Side-chain substitutions in a minibinder for a Paenibacillus phosphoglycerate mutase family protein

The target was a phosphoglycerate mutase family protein from Paenibacillus.

Target sequence: MKIGLVRHFKVAYEPNHRWMTSEQFNQWVERYDLSDICVSAFLDGDVKWDVCLCSDLYRAAKTAEIIYKGPVIKTAQLREIGMSWTSQSKLRLHYYVWQMMARLAWYFSHPSQEESRRETVLRARQFIDRIEETYHQSNVLIVSHGAFMKCLTQELLRRGYKGKRPYKPENGKLYAYVKTN

Starting minibinder, 73 residues: GEESEEEAEDDRVHNEMMAVLNDPEKRKKLWRGLMKYARRQDDGGKNPADRLDPEEERLLQGFMKFHRRLMQP

In silico complex, binder last:
């Protein structure tokens, strides 16, 4: 069984106002999720992919439809780690600061974030369990997101898959993983 | 080559940050530094209580590098 991971193509969106309250940042996240992608070249390897699964977020689903010939299976299990805040703050911060705070809060499982680090790791494990059970004789192409793919990669390597560990996955690049035995 | 050196730098950045995040005292200092940084951005640095000490600054700069290189959405 071979597993291929692809990070969606870059999103074509820049905010008009980069300094935001937490509510404005959450609105930015929503607009980012709705925005189109910048299509670039995709270099498929020598592998014939038998099935493609993707995140149900538009940027990933659109990428999958472009790079894979055939039906694509959408799932919320492949979504990016959320960045939206559950509580309000009136501080006006650069939106990169909101992103940094969200990721640090996620790491500590702070209640300002809907999904904890522990829940994210479990989601990655459950997804790989599903793939190994359902597609055990197949080559599976997966289109997901930068931060969540690092969780998927860590789980694949933990299970004995061989492949690169891209700490910063490039948009639209294929990363292949193979388990011998 | 250049790709191999970038991968090694990414390994170092990742591993250094994991060491910080796994140390309860360094985690607290990092969070405090980030909160001070955020408040300084909001008020233009007017409150002297929000000045970062040298360790808070070091930890914050490490986290900012980690985020730029490894944690983009």
């Amino acid at each position: 069984m071979k597993i291929g991971l692809v990070r969606h193509f870059k999103v074509a969106y820049e905010p008009n106002h980069r300094w935001m309250t937490s509510e404005q940042f959450n609105q930015w996240v929503e607009r980012y999720d709705l925005s189109d992608i910048c299509v670039s070249a995709f270099l498929d390897g020598d592998v014939k992919w038998d099935v493609c699964l993707c995140s149900d977020l538009y940027r990933a689903a659109k990428t999958a439809e472009i790079i894979y010939k055939g039906p694509v299976i959408k799932t919320a299990q492949l979504r990016e780690i959320g960045m939206s805040w559950t509580s309000q703050s009136k501080l006006r911060l650069h939106y990169y600061v909101w992103q940094m705070m969200a990721r640090l809060a996620w790491y500590f499982s702070h209640p300002s974030q809907e999904e904890s680090r522990r829940e994210t790791v479990l989601r990655a494990r459950q997804f790989i369990d599903r793939i190994e059970e359902t597609y055990h004789q197949s080559n599976v192409l997966i289109v997901s997101h930068g931060a969540f793919m690092k969780c998927l990669t860590q789980e694949l390597l933990r299970r004995g898959y061989k492949g690169k560990r891209p700490y910063k996955p490039e948009n639209g690049k294929l990363y292949a993983y193979v388990k011998t035995n | 080559g250049e790709e191999s050196e970038e991968e090694a730098e990414d390994d170092r950045v990742h591993n250094e940050m994991m060491a910080v995040l796994n140390d309860p005292e360094k985690r607290k200092k990092l969070w405090r530094g980030l909160m001070k940084y955020a408040r300084r951005q909001d008020d233009g640095g007017k409150n002297p209580a929000d000045r970062l000490d040298p360790e808070e600054e070091r930890l914050l700069q490490g986290f900012m590098k980690f985020h730029r290189r490894l944690m983009q959405p």

Binding was never measured; every structure and effect described here is a computed prediction.

The first candidate carried R27H in the binder's second helix, where Arg27 lay against target Phe108. Predicted affinity fell sharply, and the binder could not be placed reliably. Arginine's long, flat-ended side chain may cover the aromatic ring in a way that the shorter histidine cannot. The starting design remained the incumbent, the best so far and the basis for the next candidate.

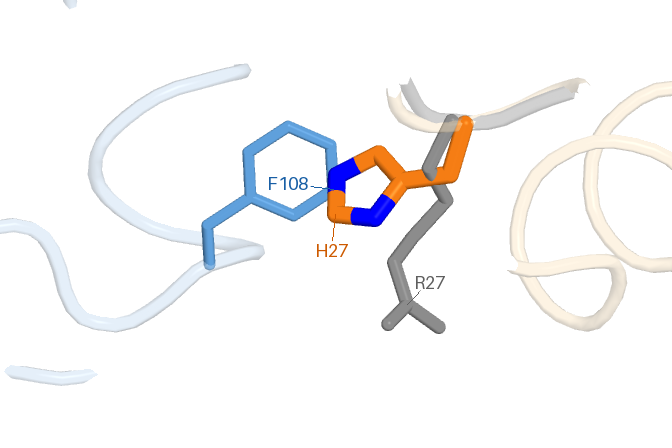
R27H beside target Phe108, with the old side chain in gray, the new one in orange and the target in blue. Dashes in these pictures mark polar contacts in a single prediction; the discussion ignores those that don't recur across predictions.

Next came L30F and P73I. Binder Leu30 touched target Leu104, while the terminal Pro73 met target Met83 and hydrogen-bonded through its backbone to target Arg7. Predicted binding was essentially unchanged, and the pair was not kept. The binder sat differently, with Phe30 against target Met101 and Ile73 lacking a steady partner, so repositioning may have accommodated the larger ring.

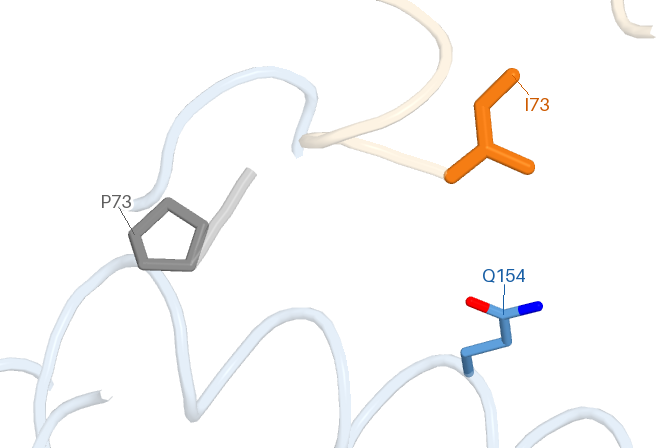
P73I near target Gln154, with the earlier binder overlaid on the new pose.

Q41D altered the second helix where Gln41 rested on target Trp19. It was predicted to be strongly deleterious, leaving no dependable model of the complex. A short, charged side chain probably pays heavily for shedding water beside this aromatic surface.

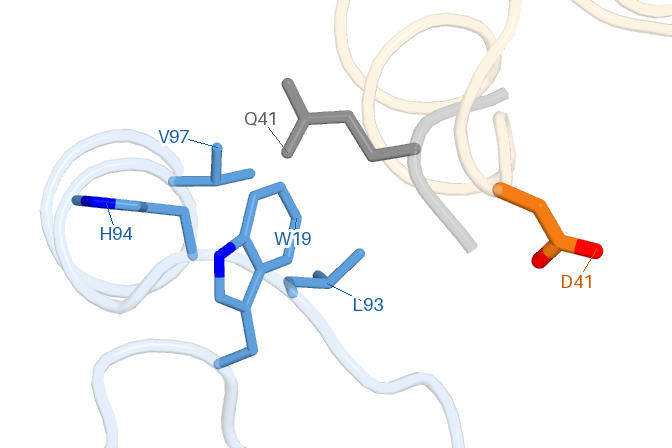
Q41D on the earlier pose, among target Trp19, Leu93, His94 and Val97.

Y37I and M71H replaced binder Tyr37, which touched target Val97, and the tail residue Met71, which lay along target Arg103. Predicted affinity was far lower, and the binder's position became uncertain. Lost nonpolar coverage at either site could be responsible.

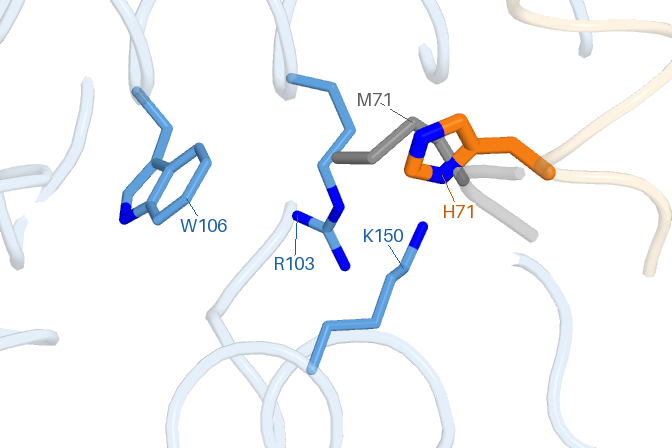
M71H with target Arg103, Trp106 and Lys150.

L34G removed a second-helix side chain that contacted target Met101 and Leu104. The substitution was predicted to be neutral, and the incumbent stayed. Gly34 only grazed Met101, but binder Trp31 reached target His110, binder Phe63 met target Arg103, and binder His67 hydrogen-bonded to target Tyr96. These gains may have offset the missing leucine.

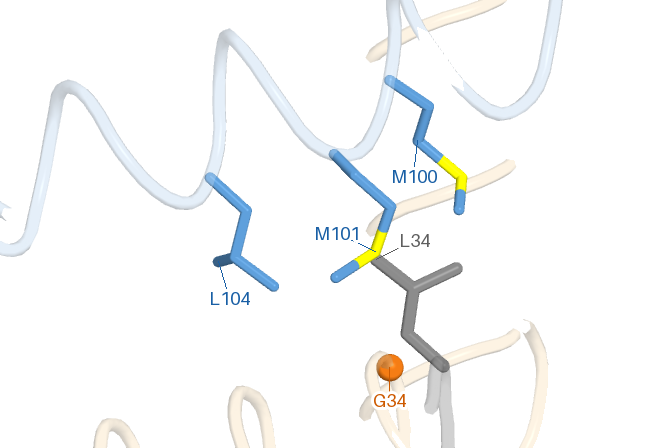
L34G opposite target Met100, Met101 and Leu104.

Farther along that helix, D42H replaced an aspartate that touched target Leu91 and hydrogen-bonded to the backbone of target Arg92. Predicted affinity rose, making this candidate the incumbent. His42 preserved both interactions, and neighbouring Gln41 gained a hydrogen bond to the backbone of target His94. A largely uncharged ring plausibly suits the leucine better than a carboxylate does, while still offering the target loop a polar partner.

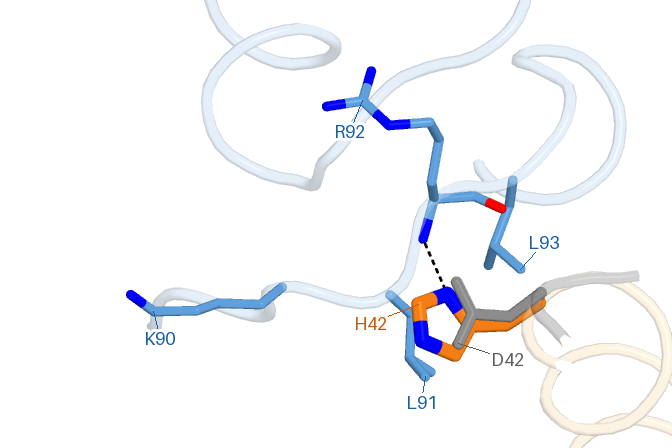
D42H alongside target Lys90, Leu91, Arg92 and Leu93.

In the third helix, F63V and H67M changed Phe63, which covered target Met100 and Leu104, and His67, which met target Gln99 and Met100. Together they were predicted to weaken binding greatly, and no trustworthy placement emerged. Valine may be too short to span this patch, although losing the histidine could matter as much.

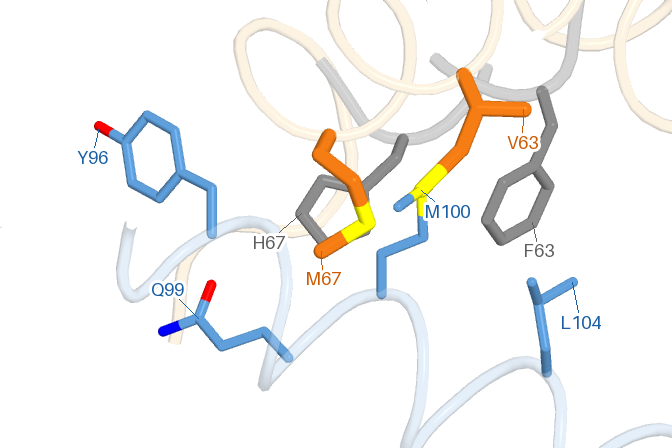
F63V and H67M with target Tyr96, Gln99, Met100 and Leu104.

Another candidate combined F63Y with R69D. Binder Phe63 lay over target Met100 and Leu104, whereas Arg69 merely brushed target Lys168. Predicted binding was improved, and both substitutions joined His42 in the incumbent. Tyr63 kept the ring's contacts and added hydrogen bonds to the backbone of the same residues. Asp69 formed a salt bridge with Lys168, and binder Pro73 gained contact and a backbone hydrogen bond with target Tyr32. Either the added hydroxyl or the complementary charge could explain the gain.

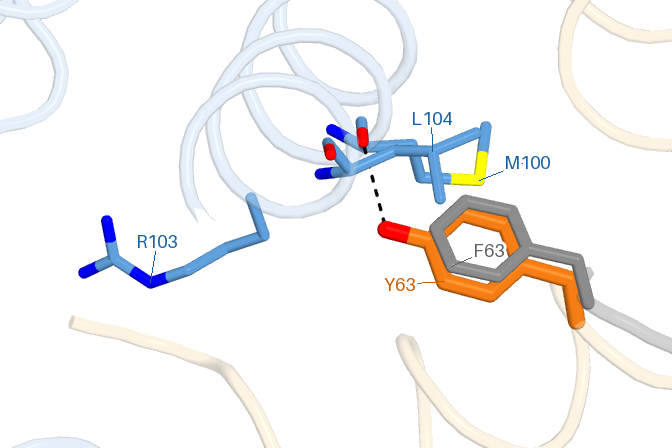
F63Y beside target Met100, Arg103 and Leu104.

L70A and Q72R came near the binder's C terminus, where Leu70 touched target Tyr167 and Lys168 and the Gln72 backbone hydrogen-bonded to target Arg7. Predicted affinity held about level, so neither was retained. Ala70 still reached Tyr167, while Arg72 kept the backbone bond and added contact with target Tyr96, perhaps balancing the smaller alanine.

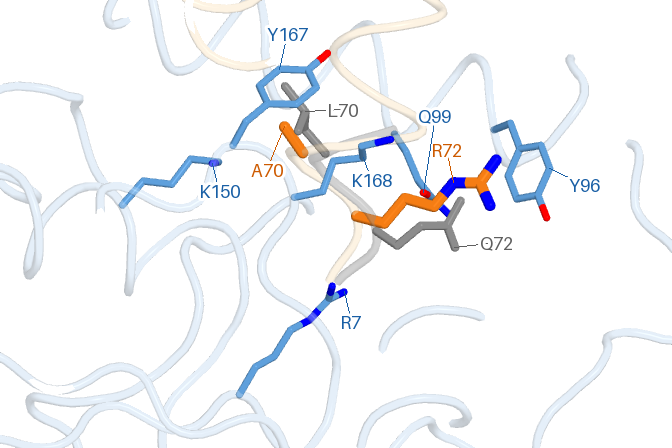
L70A and Q72R amid target Arg7, Tyr96, Tyr167 and Lys168.

D10M and L30Y replaced the first helix's Asp10, then salt-bridged to target Lys168, and the second helix's Leu30, which rested on target Leu104. The pair was predicted to be highly deleterious, with no reliable binding arrangement. Removing the charge pair, crowding Leu104 with a bulky polar ring, or both might account for this.

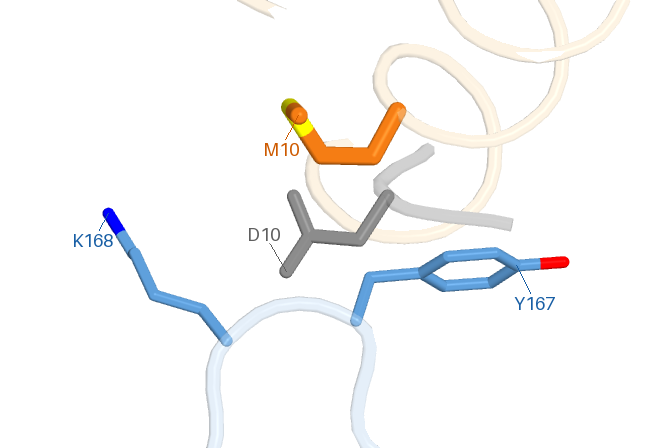
D10M near target Tyr167 and Lys168.

Q41L was then paired with D69R. Binder Gln41 touched target Trp19 and bonded to the His94 backbone, and binder Asp69 paired with target Lys168. The net effect on predicted binding was neutral, and the incumbent stood. Leu41 only skimmed target Leu93 and Val97, and Arg69 lost the salt bridge. Other contacts shifted both ways: binder Tyr37 left target Val97, for example, while binder Asp11 gained a hydrogen bond to target Tyr167. Such trades may have cancelled out.

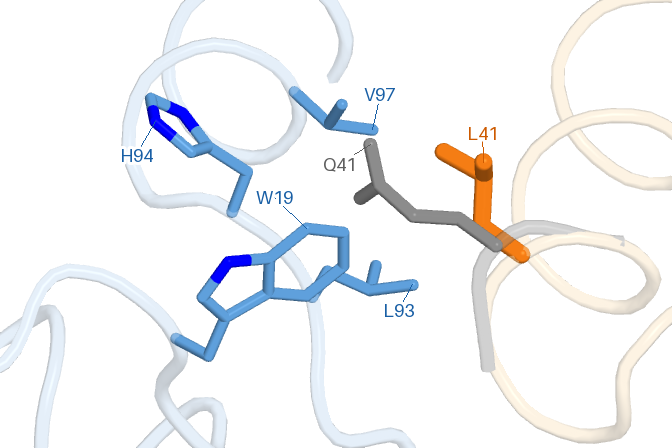
Q41L with target Trp19, Leu93, His94 and Val97.

L34K and P73G changed binder Leu34, which met target Met101 and Leu104, and binder Pro73, which engaged target Tyr32 and Met83. Predicted affinity fell steeply, and the complex could not be modelled with confidence. Since glycine had been tolerated at position 34, burying a charge seems a likelier problem than losing leucine, though a more flexible tail may have contributed.

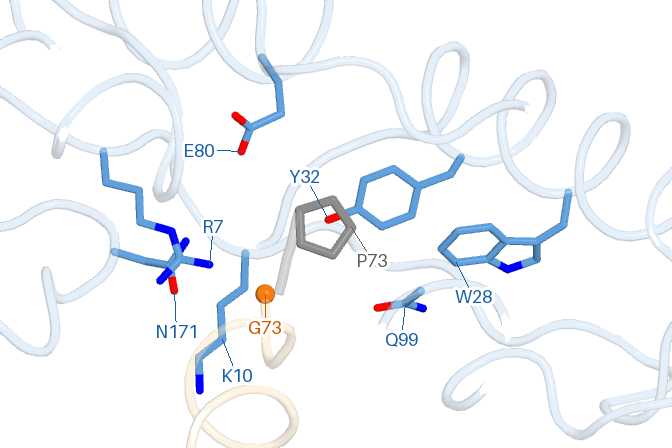
P73G on the earlier pose, with target residues including Arg7, Trp28 and Tyr32.

Q41A shortened the binder glutamine that contacted target Trp19 and the His94 backbone. Predicted binding was reduced. Ala41 still touched Trp19 but could not make the hydrogen bond. Leucine had also lacked that bond without a net penalty, albeit alongside another substitution, so lost bulk may be part of the explanation.

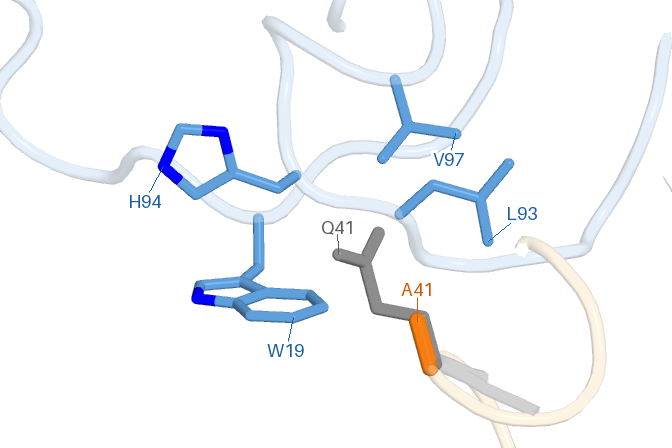
Q41A facing target Trp19, Leu93, His94 and Val97.

D11R and D69R exchanged two binder aspartates for arginines. Asp11, in the first helix, hardly reached target Tyr167, while Asp69 held the salt bridge to target Lys168. Predicted affinity was higher, and this candidate became the incumbent. Arg11 lay against Tyr167, and Arg69 made only glancing contact with Lys168. Binder Trp31 and Phe66 picked up target His110 and Tyr107, respectively, while binder Tyr37 and Pro73 let go of target Val97 and Tyr32. Arginine's reach across the tyrosine ring is a plausible cause, but D11R was never tested alone.

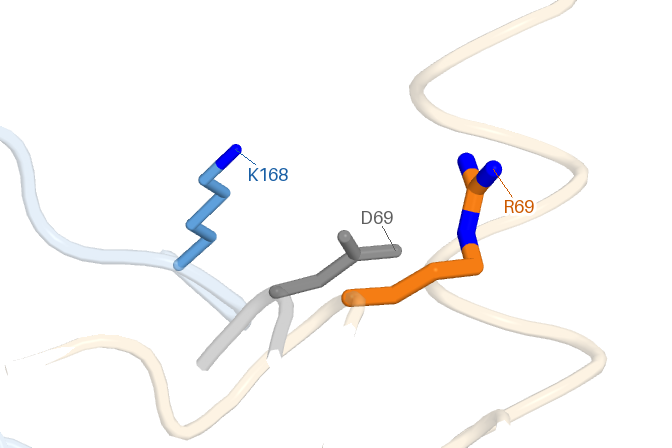
D69R next to target Lys168.

R27V and L30F altered binder Arg27 and Leu30, which leaned on target Phe108 and Leu104, respectively. They were predicted to weaken binding substantially. Both new residues kept those partners, and binder Leu21 also reached Phe108. However, binder Trp31 lost target Ala105 and His110, and binder Leu34 lost target Leu104, suggesting that the second helix was seated less well. L30F had appeared in a neutral pair and R27H alone had been damaging, which casts more suspicion on losing the arginine.

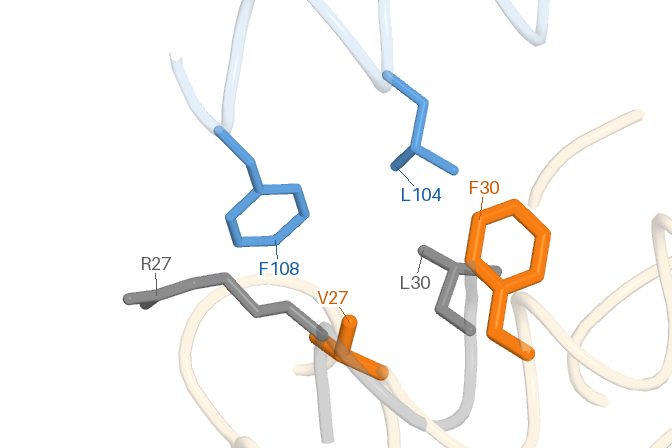
R27V and L30F against target Leu104 and Phe108.

L70N and M71L replaced binder Leu70, which touched target Tyr167 and bonded through its backbone to target Lys150, and binder Met71, which met target Arg103. Predicted binding was about the same, and the incumbent was retained. Asn70 hydrogen-bonded to target Arg7 and touched Lys168, while Leu71 moved to target Tyr96, Gln99 and Met100. This end of the binder apparently had several comparable ways to settle.

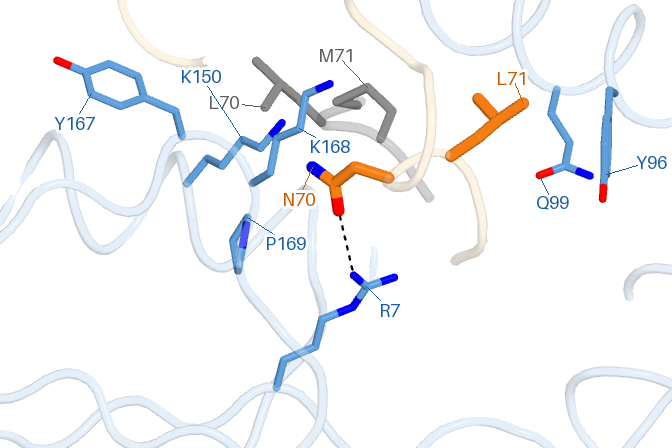
L70N and M71L near target Arg7, Tyr96, Gln99 and Lys168, with the earlier binder overlaid on the new pose.

The best design overall carried D11R, D42H and F63Y, with position 69 back at its original arginine. Its predicted affinity was far higher than the starting design's, and its interface was modelled with confidence.

Final sequence: GEESEEEAEDRRVHNEMMAVLNDPEKRKKLWRGLMKYARRQHDGGKNPADRLDPEEERLLQGYMKFHRRLMQP

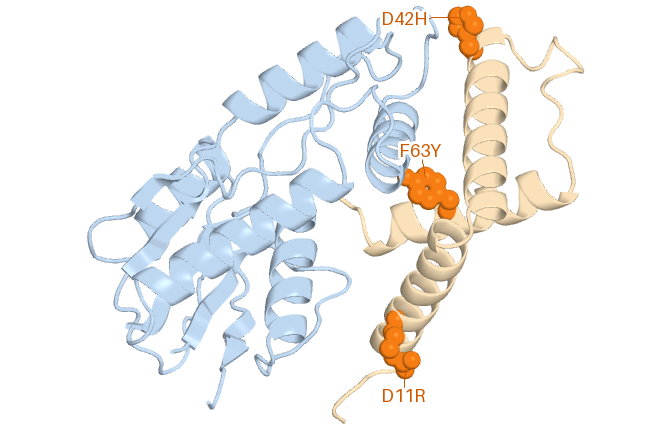
The final complex, with the target in pale blue, the binder in pale orange and the D11R, D42H and F63Y side chains as orange spheres.

The predictions favor a binder that covers the target's largely nonpolar helical face from Met100 to Phe108. Binder Leu30, Trp31, Leu34, Met35 and Met64 supplied hydrophobic contact there, supported by a long arginine at 27, histidine at 67 and an aromatic ring at 63, where tyrosine could also bond to the target backbone. At the target loop from Leu91 to His94, they favor uncharged hydrogen-bonding side chains, namely binder Gln41 and His42. Arginine at binder position 11 appears to suit target Tyr167, whereas the salt bridge from position 69 was dispensable and position 70 accepted smaller or polar residues.

The clearest things to avoid in the binder are shortening Arg27 and putting aspartate or alanine at 41. Paired substitutions also argue, less decisively, against a charge at 34, a small side chain at 63, and the combinations Y37I with M71H and D10M with L30Y.